A phenylalanine in a loop near the histidine triad is the most distinctive residue of the site considered here, on a bacterial histidine triad nucleotide-binding protein. An 83-residue minibinder is designed against it. Structures and outcomes alike are computed rather than measured, so every statement about binding is a prediction drawn from a modelled interface.

Target sequence: MNDSLFTKIRKGEIPGNIVYQDELCFAIEDIAPQAPIHILIIPIKEIEKVSDTSEEDINLLGHLLHVSKKIAQDHNLDNSYRLIINNGAKAGQTVFHIHVHLLGGKSLEWHPA

Starting binder: NPPLNPAEEREERAVIRRIRRLFRQIRAVAAEGDEDDRAATENLDRPFQAAKRERHLRALQMLERMAQFLLEYLRRRARARRQ

Structure prediction before any mutation:
Amino acid sequence: MNDSLFTKIRKGEIPGNIVYQDELCFAIEDIAPQAPIHILIIPIKEIEKVSDTSEEDINLLGHLLHVSKKIAQDHNLDNSYRLIINNGAKAGQTVFHIHVHLLGGKSLEWHPA
Amino acid sequence: NPPLNPAEEREERAVIRRIRRLFRQIRAVAAEGDEDDRAATENLDRPFQAAKRERHLRALQMLERMAQFLLEYLRRRARARRQ
């Protein structure tokens, strides 16, 4: 059984900039940011996709959104930011460990798809 | 991104070669998989071209790691289909 890419970053086995950690999740800076603030919020529990979660994960998912808000506040983004979760390869997912993209620090254009 | 010194230029060329090799392996495994397997392969292409164009060595190094994990993921799915 192999740890995911994000788990290896959390454990220090792969370089990454961890900007938040608690008992349920951690957050890292995206290496190729698409906005002035681009942070990934990642559950410690390795679940590949949101579609793979069950009712027992509801509090975890809510916690990810709550931590996203806290991180946005810490980066002075209270008023304006975007949260994106890509579910599945056809929706652009590239690492199969749930992660929330927090994007902000500039005006973001509306484009639902 | 800061200009690359000669050692970093050598590593840039090396990591690009390793990524290309990984992409060939990924495509071979994905060709026997489903639509999701093939789509996963394509999601790395644009970031790779962007990182090459920008000469962003750290992004290239992370992309190599992402490709290694994707290859293992696709291999696990392929083994599961054969069982």
């Amino acid at each position: 059984m192999n740890d995911s890419l994000f788990t290896k970053i959390r454990k220090g086995e792969i370089p990454g900039n961890i900007v938040y950690q608690d008992e349920l999740c951690f957050a890292i800076e995206d290496i190729a940011p698409q906005a002035p603030i681009h942070i990934l919020i990642i559950p410690i529990k390795e679940i590949e996709k949101v579609s793979d979660t069950s009712e027992e994960d509801i509090n975890l998912l809510g916690h990810l959104l709550h931590v996203s808000k806290k991180i946005a506040q810490d980066h002075n983004l209270d008023n304006s930011y975007r949260l994106i979760i890509n579910n599945g390869a056809k929706a652009g997912q590239t690492v199969f460990h749930i992660h929330v993209h927090l994007l902000g620090g500039k005006s973001l254009e509306w484009h639902p798809a | 991104n800061p200009p690359l010194n000669p050692a970093e230029e050598r590593e840039e060329r090396a990591v690009i070669r390793r990524i290309r090799r990984l992409f060939r392996q990924i495509r071979a495994v994905a060709a026997e998989g489903d639509e999701d397997d093939r789509a996963a392969t394509e999601n790395l292409d644009r970031p790779f071209q962007a990182a090459k164009r920008e000469r962003h060595l750290r992004a290239l190094q992370m992309l190599e790691r992402m490709a290694q994990f994707l290859l293992e993921y696709l291999r696990r799915r392929a083994r599961a289909r054969r069982q």

The binder's second helix follows the target loop that carries this residue, Phe96. From that helix, Glu35 forms a salt bridge with target Lys90, and Asn43 hydrogen-bonds to the backbone of target Ala89 and Gln93. The third helix lays Arg58, Met62, Arg65, Met66, Phe69 and Tyr73 across a largely nonpolar surface that includes target Leu5, Ile14, Ile31, Val95 and Phe96. Each mutant is compared with the reference, the best design so far.

Swapping alanine 40 to glutamine is expected to reduce affinity sharply. The alanine, in the second helix, only grazes target Ala89, and the mutant cannot be placed reliably on the target. There may be too little room here for a long polar side chain.

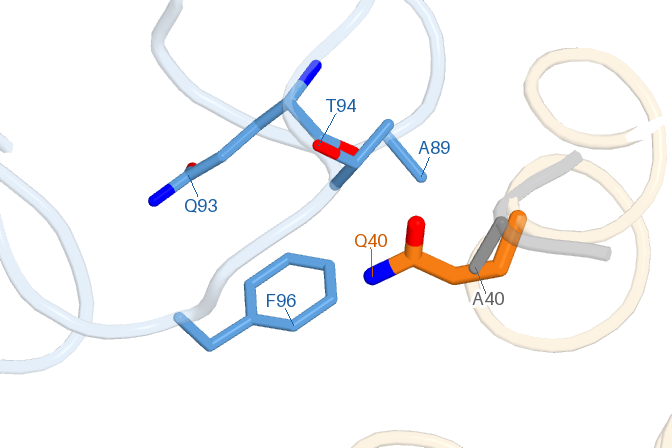
Alanine 40 to glutamine, laid onto the earlier pose near target Ala89, Gln93, Thr94 and Phe96, with the old side chain gray, the new one orange and target residues blue. Throughout, dashed lines are the polar contacts of just the one model drawn; some don't hold up in repeat predictions, and the text doesn't count them.

With alanine 39 to leucine and tyrosine 73 to phenylalanine, the modelled interface deteriorates greatly. Leu39 keeps the alanine's contact with target Lys90 but loses Ala89, while Phe73 stays on target Phe96 and also meets Glu48. This mutant cannot separate the cost of added bulk from that of the missing hydroxyl.

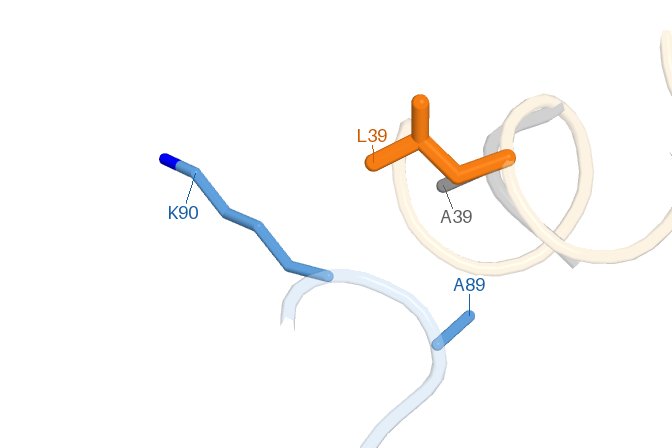
Alanine 39 to leucine, with target Ala89 and Lys90.

When arginine 65 is changed to histidine, predicted affinity increases. Both side chains rest against target Ile14, but a compact, mostly neutral ring may suit this nonpolar neighbour better than a long cation. Nearby, binder Met62 gains target Ile9, while binder Phe69 leaves Ile14. This mutant becomes the reference.

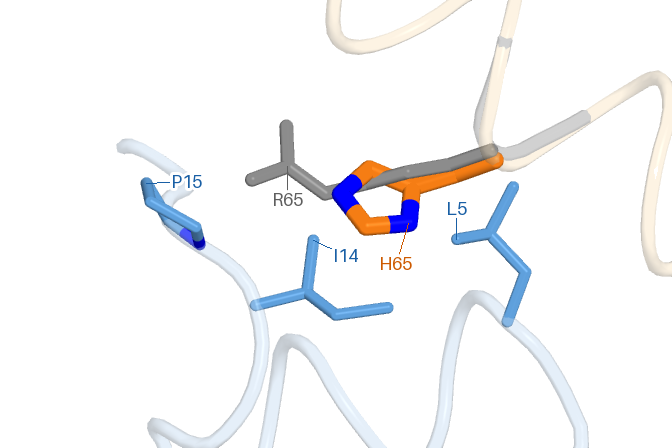
Arginine 65 to histidine, with target Leu5, Ile14 and Pro15.

Tyrosine 73 to phenylalanine, now on its own, makes the modelled interaction much weaker. Either ring contacts target Glu48 and Phe96, but binder Arg76 loses the salt bridge it makes with Glu48 in the current reference. The hydroxyl plausibly suits this polar edge, and its removal could account for the earlier double mutant too.

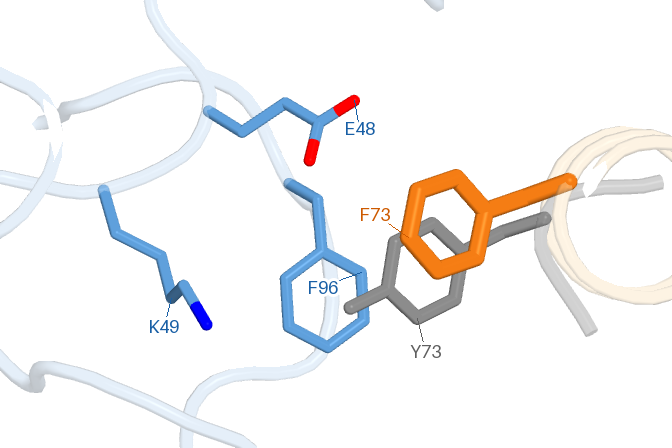
Tyrosine 73 to phenylalanine, with target Glu48, Lys49 and Phe96.

Combining alanine 39 to valine with aspartate 45 to tyrosine leaves predicted affinity about the same. Val39 keeps target Ala89 but loses Lys90, and position 45 has no lasting contact in either form. A new salt bridge from binder Asp36 to Lys90 may offset the separation of binder Asn43 and Leu44 from target Thr94. The reference stands.

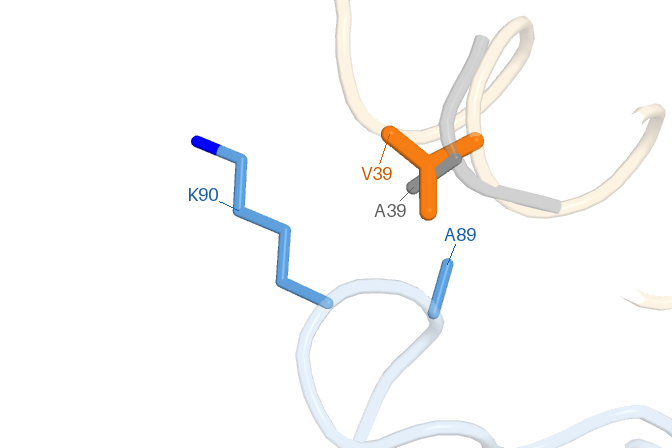
Alanine 39 to valine, with target Ala89 and Lys90.

For histidine 56 to leucine, predicted affinity decreases steeply. The histidine lies in a binder loop and only brushes target Ile31, yet the mutant has no dependable docking arrangement. So marginal a contact does not explain the result.

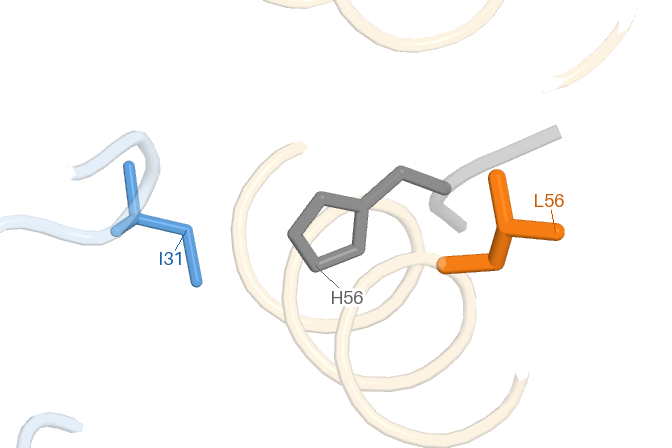
Histidine 56 to leucine, with target Ile31.

Shortening isoleucine 16 to valine has no appreciable effect on the modelled interface. Neither side chain in the first helix engages the target steadily, and the swap removes just one carbon. It is not retained.

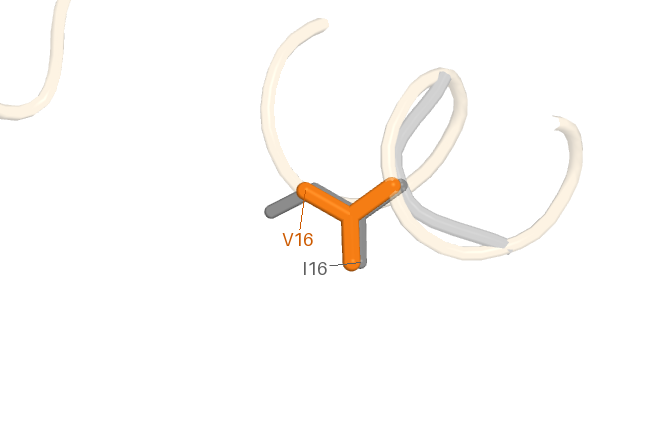
Isoleucine 16 to valine, with no target residue near enough to draw.

Together, asparagine 1 to glycine and proline 47 to lysine are expected to enhance affinity. Position 1 stays clear of the target, whereas Lys47 reaches target Thr94, which the proline did not. Binder Ala40 now meets target Phe96 and Met62 meets Ile14, although Leu44 loosens from Thr94 and Met66 from Val95. Replacing proline may let the second helix settle more regularly, but neither swap is tested alone. Both enter the reference.

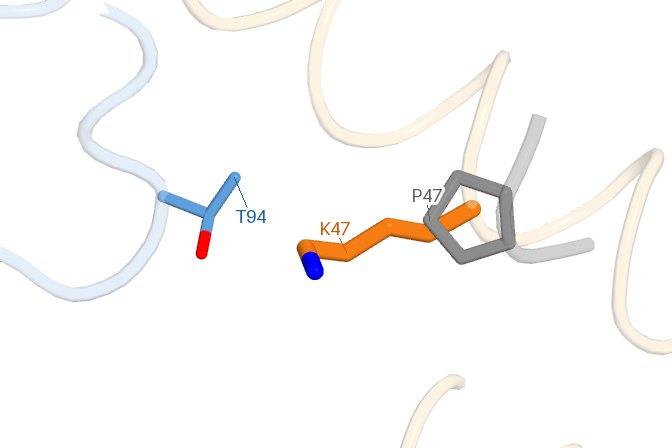
Proline 47 to lysine, with target Thr94.

The modelled interaction gets far weaker with alanine 40 to glycine and leucine 44 to tyrosine. In the reference, Ala40 lies against target Phe96 and Leu44 skims Thr94; the mutant finds no reliable placement. Glycine removes the contacting methyl and favors helices less, while tyrosine adds bulk, so either could be responsible.

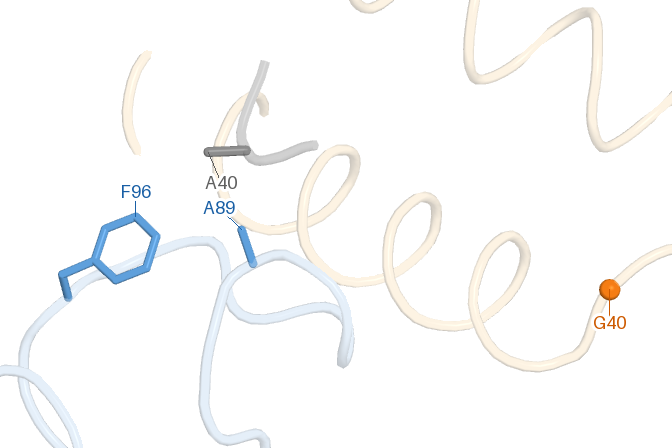
Alanine 40 to glycine, laid onto the earlier pose beside target Ala89 and Phe96.

Changing asparagine 43 to leucine lowers predicted affinity. Leucine still fits against target Gly92 and Thr94, but it cannot make the amide's hydrogen bonds to the backbone of Ala89 and Gln93. Binder Ala39 also loses Ala89. Similar size thus appears insufficient where the target offers polar backbone groups.

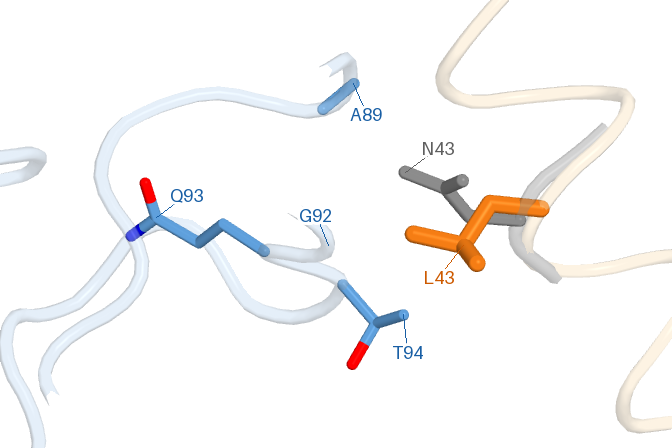
Asparagine 43 to leucine, with target Ala89, Gly92, Gln93 and Thr94.

Leucine 44 to glutamate, paired with tyrosine 73 to threonine, is expected to reduce affinity greatly. No trustworthy complex emerges. Threonine keeps a hydroxyl but lacks the ring that meets target Phe96, and glutamate puts a charge where leucine lightly touches target Thr94. Their separate effects are unknown.

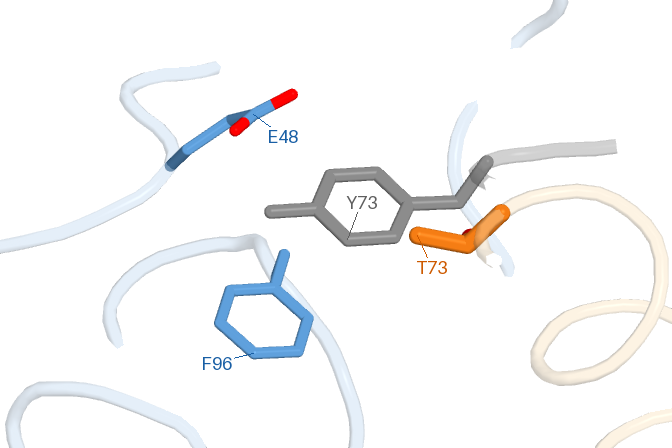
Tyrosine 73 to threonine, with target Glu48 and Phe96.

With aspartate 36 to leucine and leucine 44 to valine, the modelled interface again deteriorates severely. Both original residues are peripheral, Asp36 beside target Ala89 and Lys90 and Leu44 beside Thr94, but the mutant's position on the target is uncertain. Losing an acid near the lysine may matter, as may valine's poorer fit in a helix.

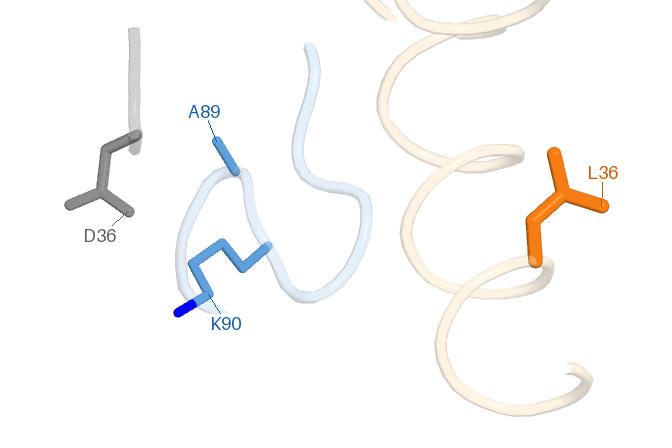
Aspartate 36 to leucine, laid onto the earlier pose near target Ala89 and Lys90.

Predicted affinity decreases for alanine 39 to tryptophan with asparagine 43 to valine. Trp39 preserves contact with target Ala89 and Lys90, but Val43 keeps only Thr94 and makes no hydrogen bonds. Binder Met66 regains target Val95, while Ala40 parts from Phe96, Lys47 from Thr94 and Met62 from Ile14. The result echoes that of Leu43, though the tryptophan may contribute.

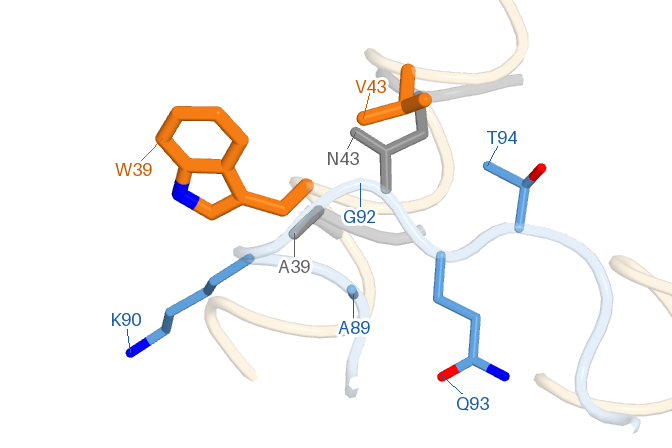
Asparagine 43 to valine and alanine 39 to tryptophan, with target Ala89, Lys90, Gly92, Gln93 and Thr94.

Swapping leucine 44 to threonine and glutamine 68 to methionine makes the modelled interaction much weaker. The binder docks differently: position 44 loses its faint contact with target Thr94, and position 68, formerly grazing target Met1, now grazes Ile31. Such a rearrangement cannot be assigned to either swap.

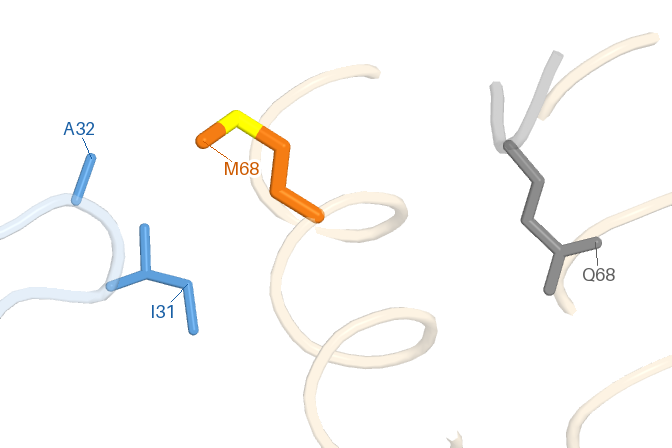
Glutamine 68 to methionine near target Ile31 and Ala32, with the old binder laid onto the new pose.

Alanine 40 to serine with leucine 70 to methionine leaves predicted affinity essentially level. Ser40 touches target Phe96 more lightly than alanine does, while Met70 makes firmer contact with that ring than leucine. Binder Met62 loses target Ile14. The changes may balance, and the reference is kept.

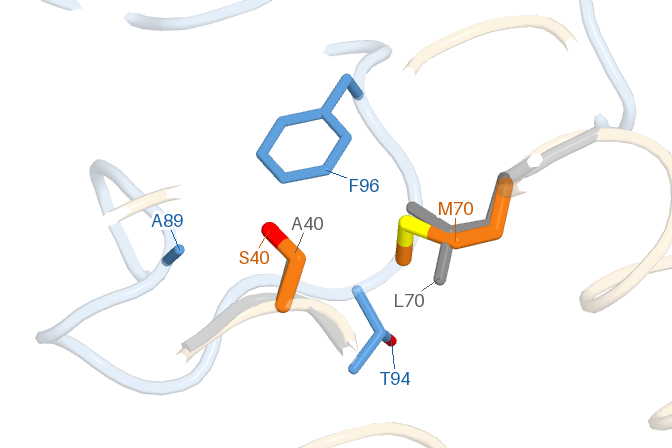
Alanine 40 to serine and leucine 70 to methionine, with target Ala89, Thr94 and Phe96.

When arginine 58 to tryptophan accompanies methionine 62 to leucine, the modelled interface deteriorates. Trp58 contacts target Ile31 as arginine does. Leu62 retains target Leu5 and Ile31 but misses Ile9 and Ile14, suggesting that methionine's flexible reach suits this patch, although the swaps are not separated.

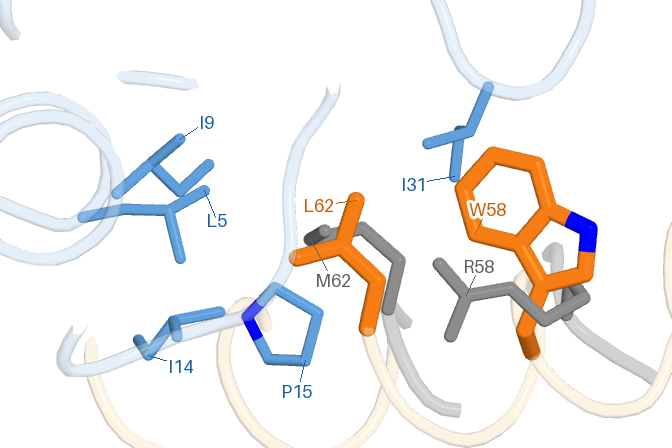
Methionine 62 to leucine and arginine 58 to tryptophan, with target Leu5, Ile9, Ile14, Pro15 and Ile31.

The best design overall therefore carries arginine 65 to histidine, asparagine 1 to glycine and proline 47 to lysine. Its interface is modelled with confidence, and its predicted affinity is far higher than that of the starting binder.

Final binder: GPPLNPAEEREERAVIRRIRRLFRQIRAVAAEGDEDDRAATENLDRKFQAAKRERHLRALQMLEHMAQFLLEYLRRRARARRQ

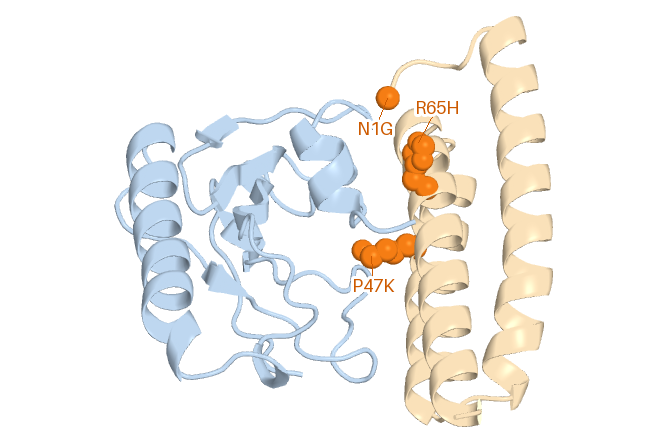
The final complex, with the target pale blue, the binder pale orange and side chains that differ from the start as orange spheres.

Along the target loop from Ala89 to Phe96, the predictions favor an amide at binder position 43 to hydrogen-bond with the backbone and a small residue at 40 beside Phe96. The best design also sets Glu35 against target Lys90, Ala39 against Ala89 and Lys90, and Lys47 against Thr94. On the third helix, they favor histidine over arginine at 65 beside target Ile14, tyrosine at 73 against Phe96 and, more tentatively, methionine at 62 to span Leu5, Ile9, Ile14 and Ile31. Binder Arg58 on target Ile31 and Phe69 on the target's amino-terminal residues complete the interface.

The predictions disfavor a nonpolar residue at binder position 43, glutamine at 40, loss of the hydroxyl at 73 and leucine at 56. Leu44 is also best preserved, since every mutant that replaces it has much lower predicted affinity, although each carries a second swap.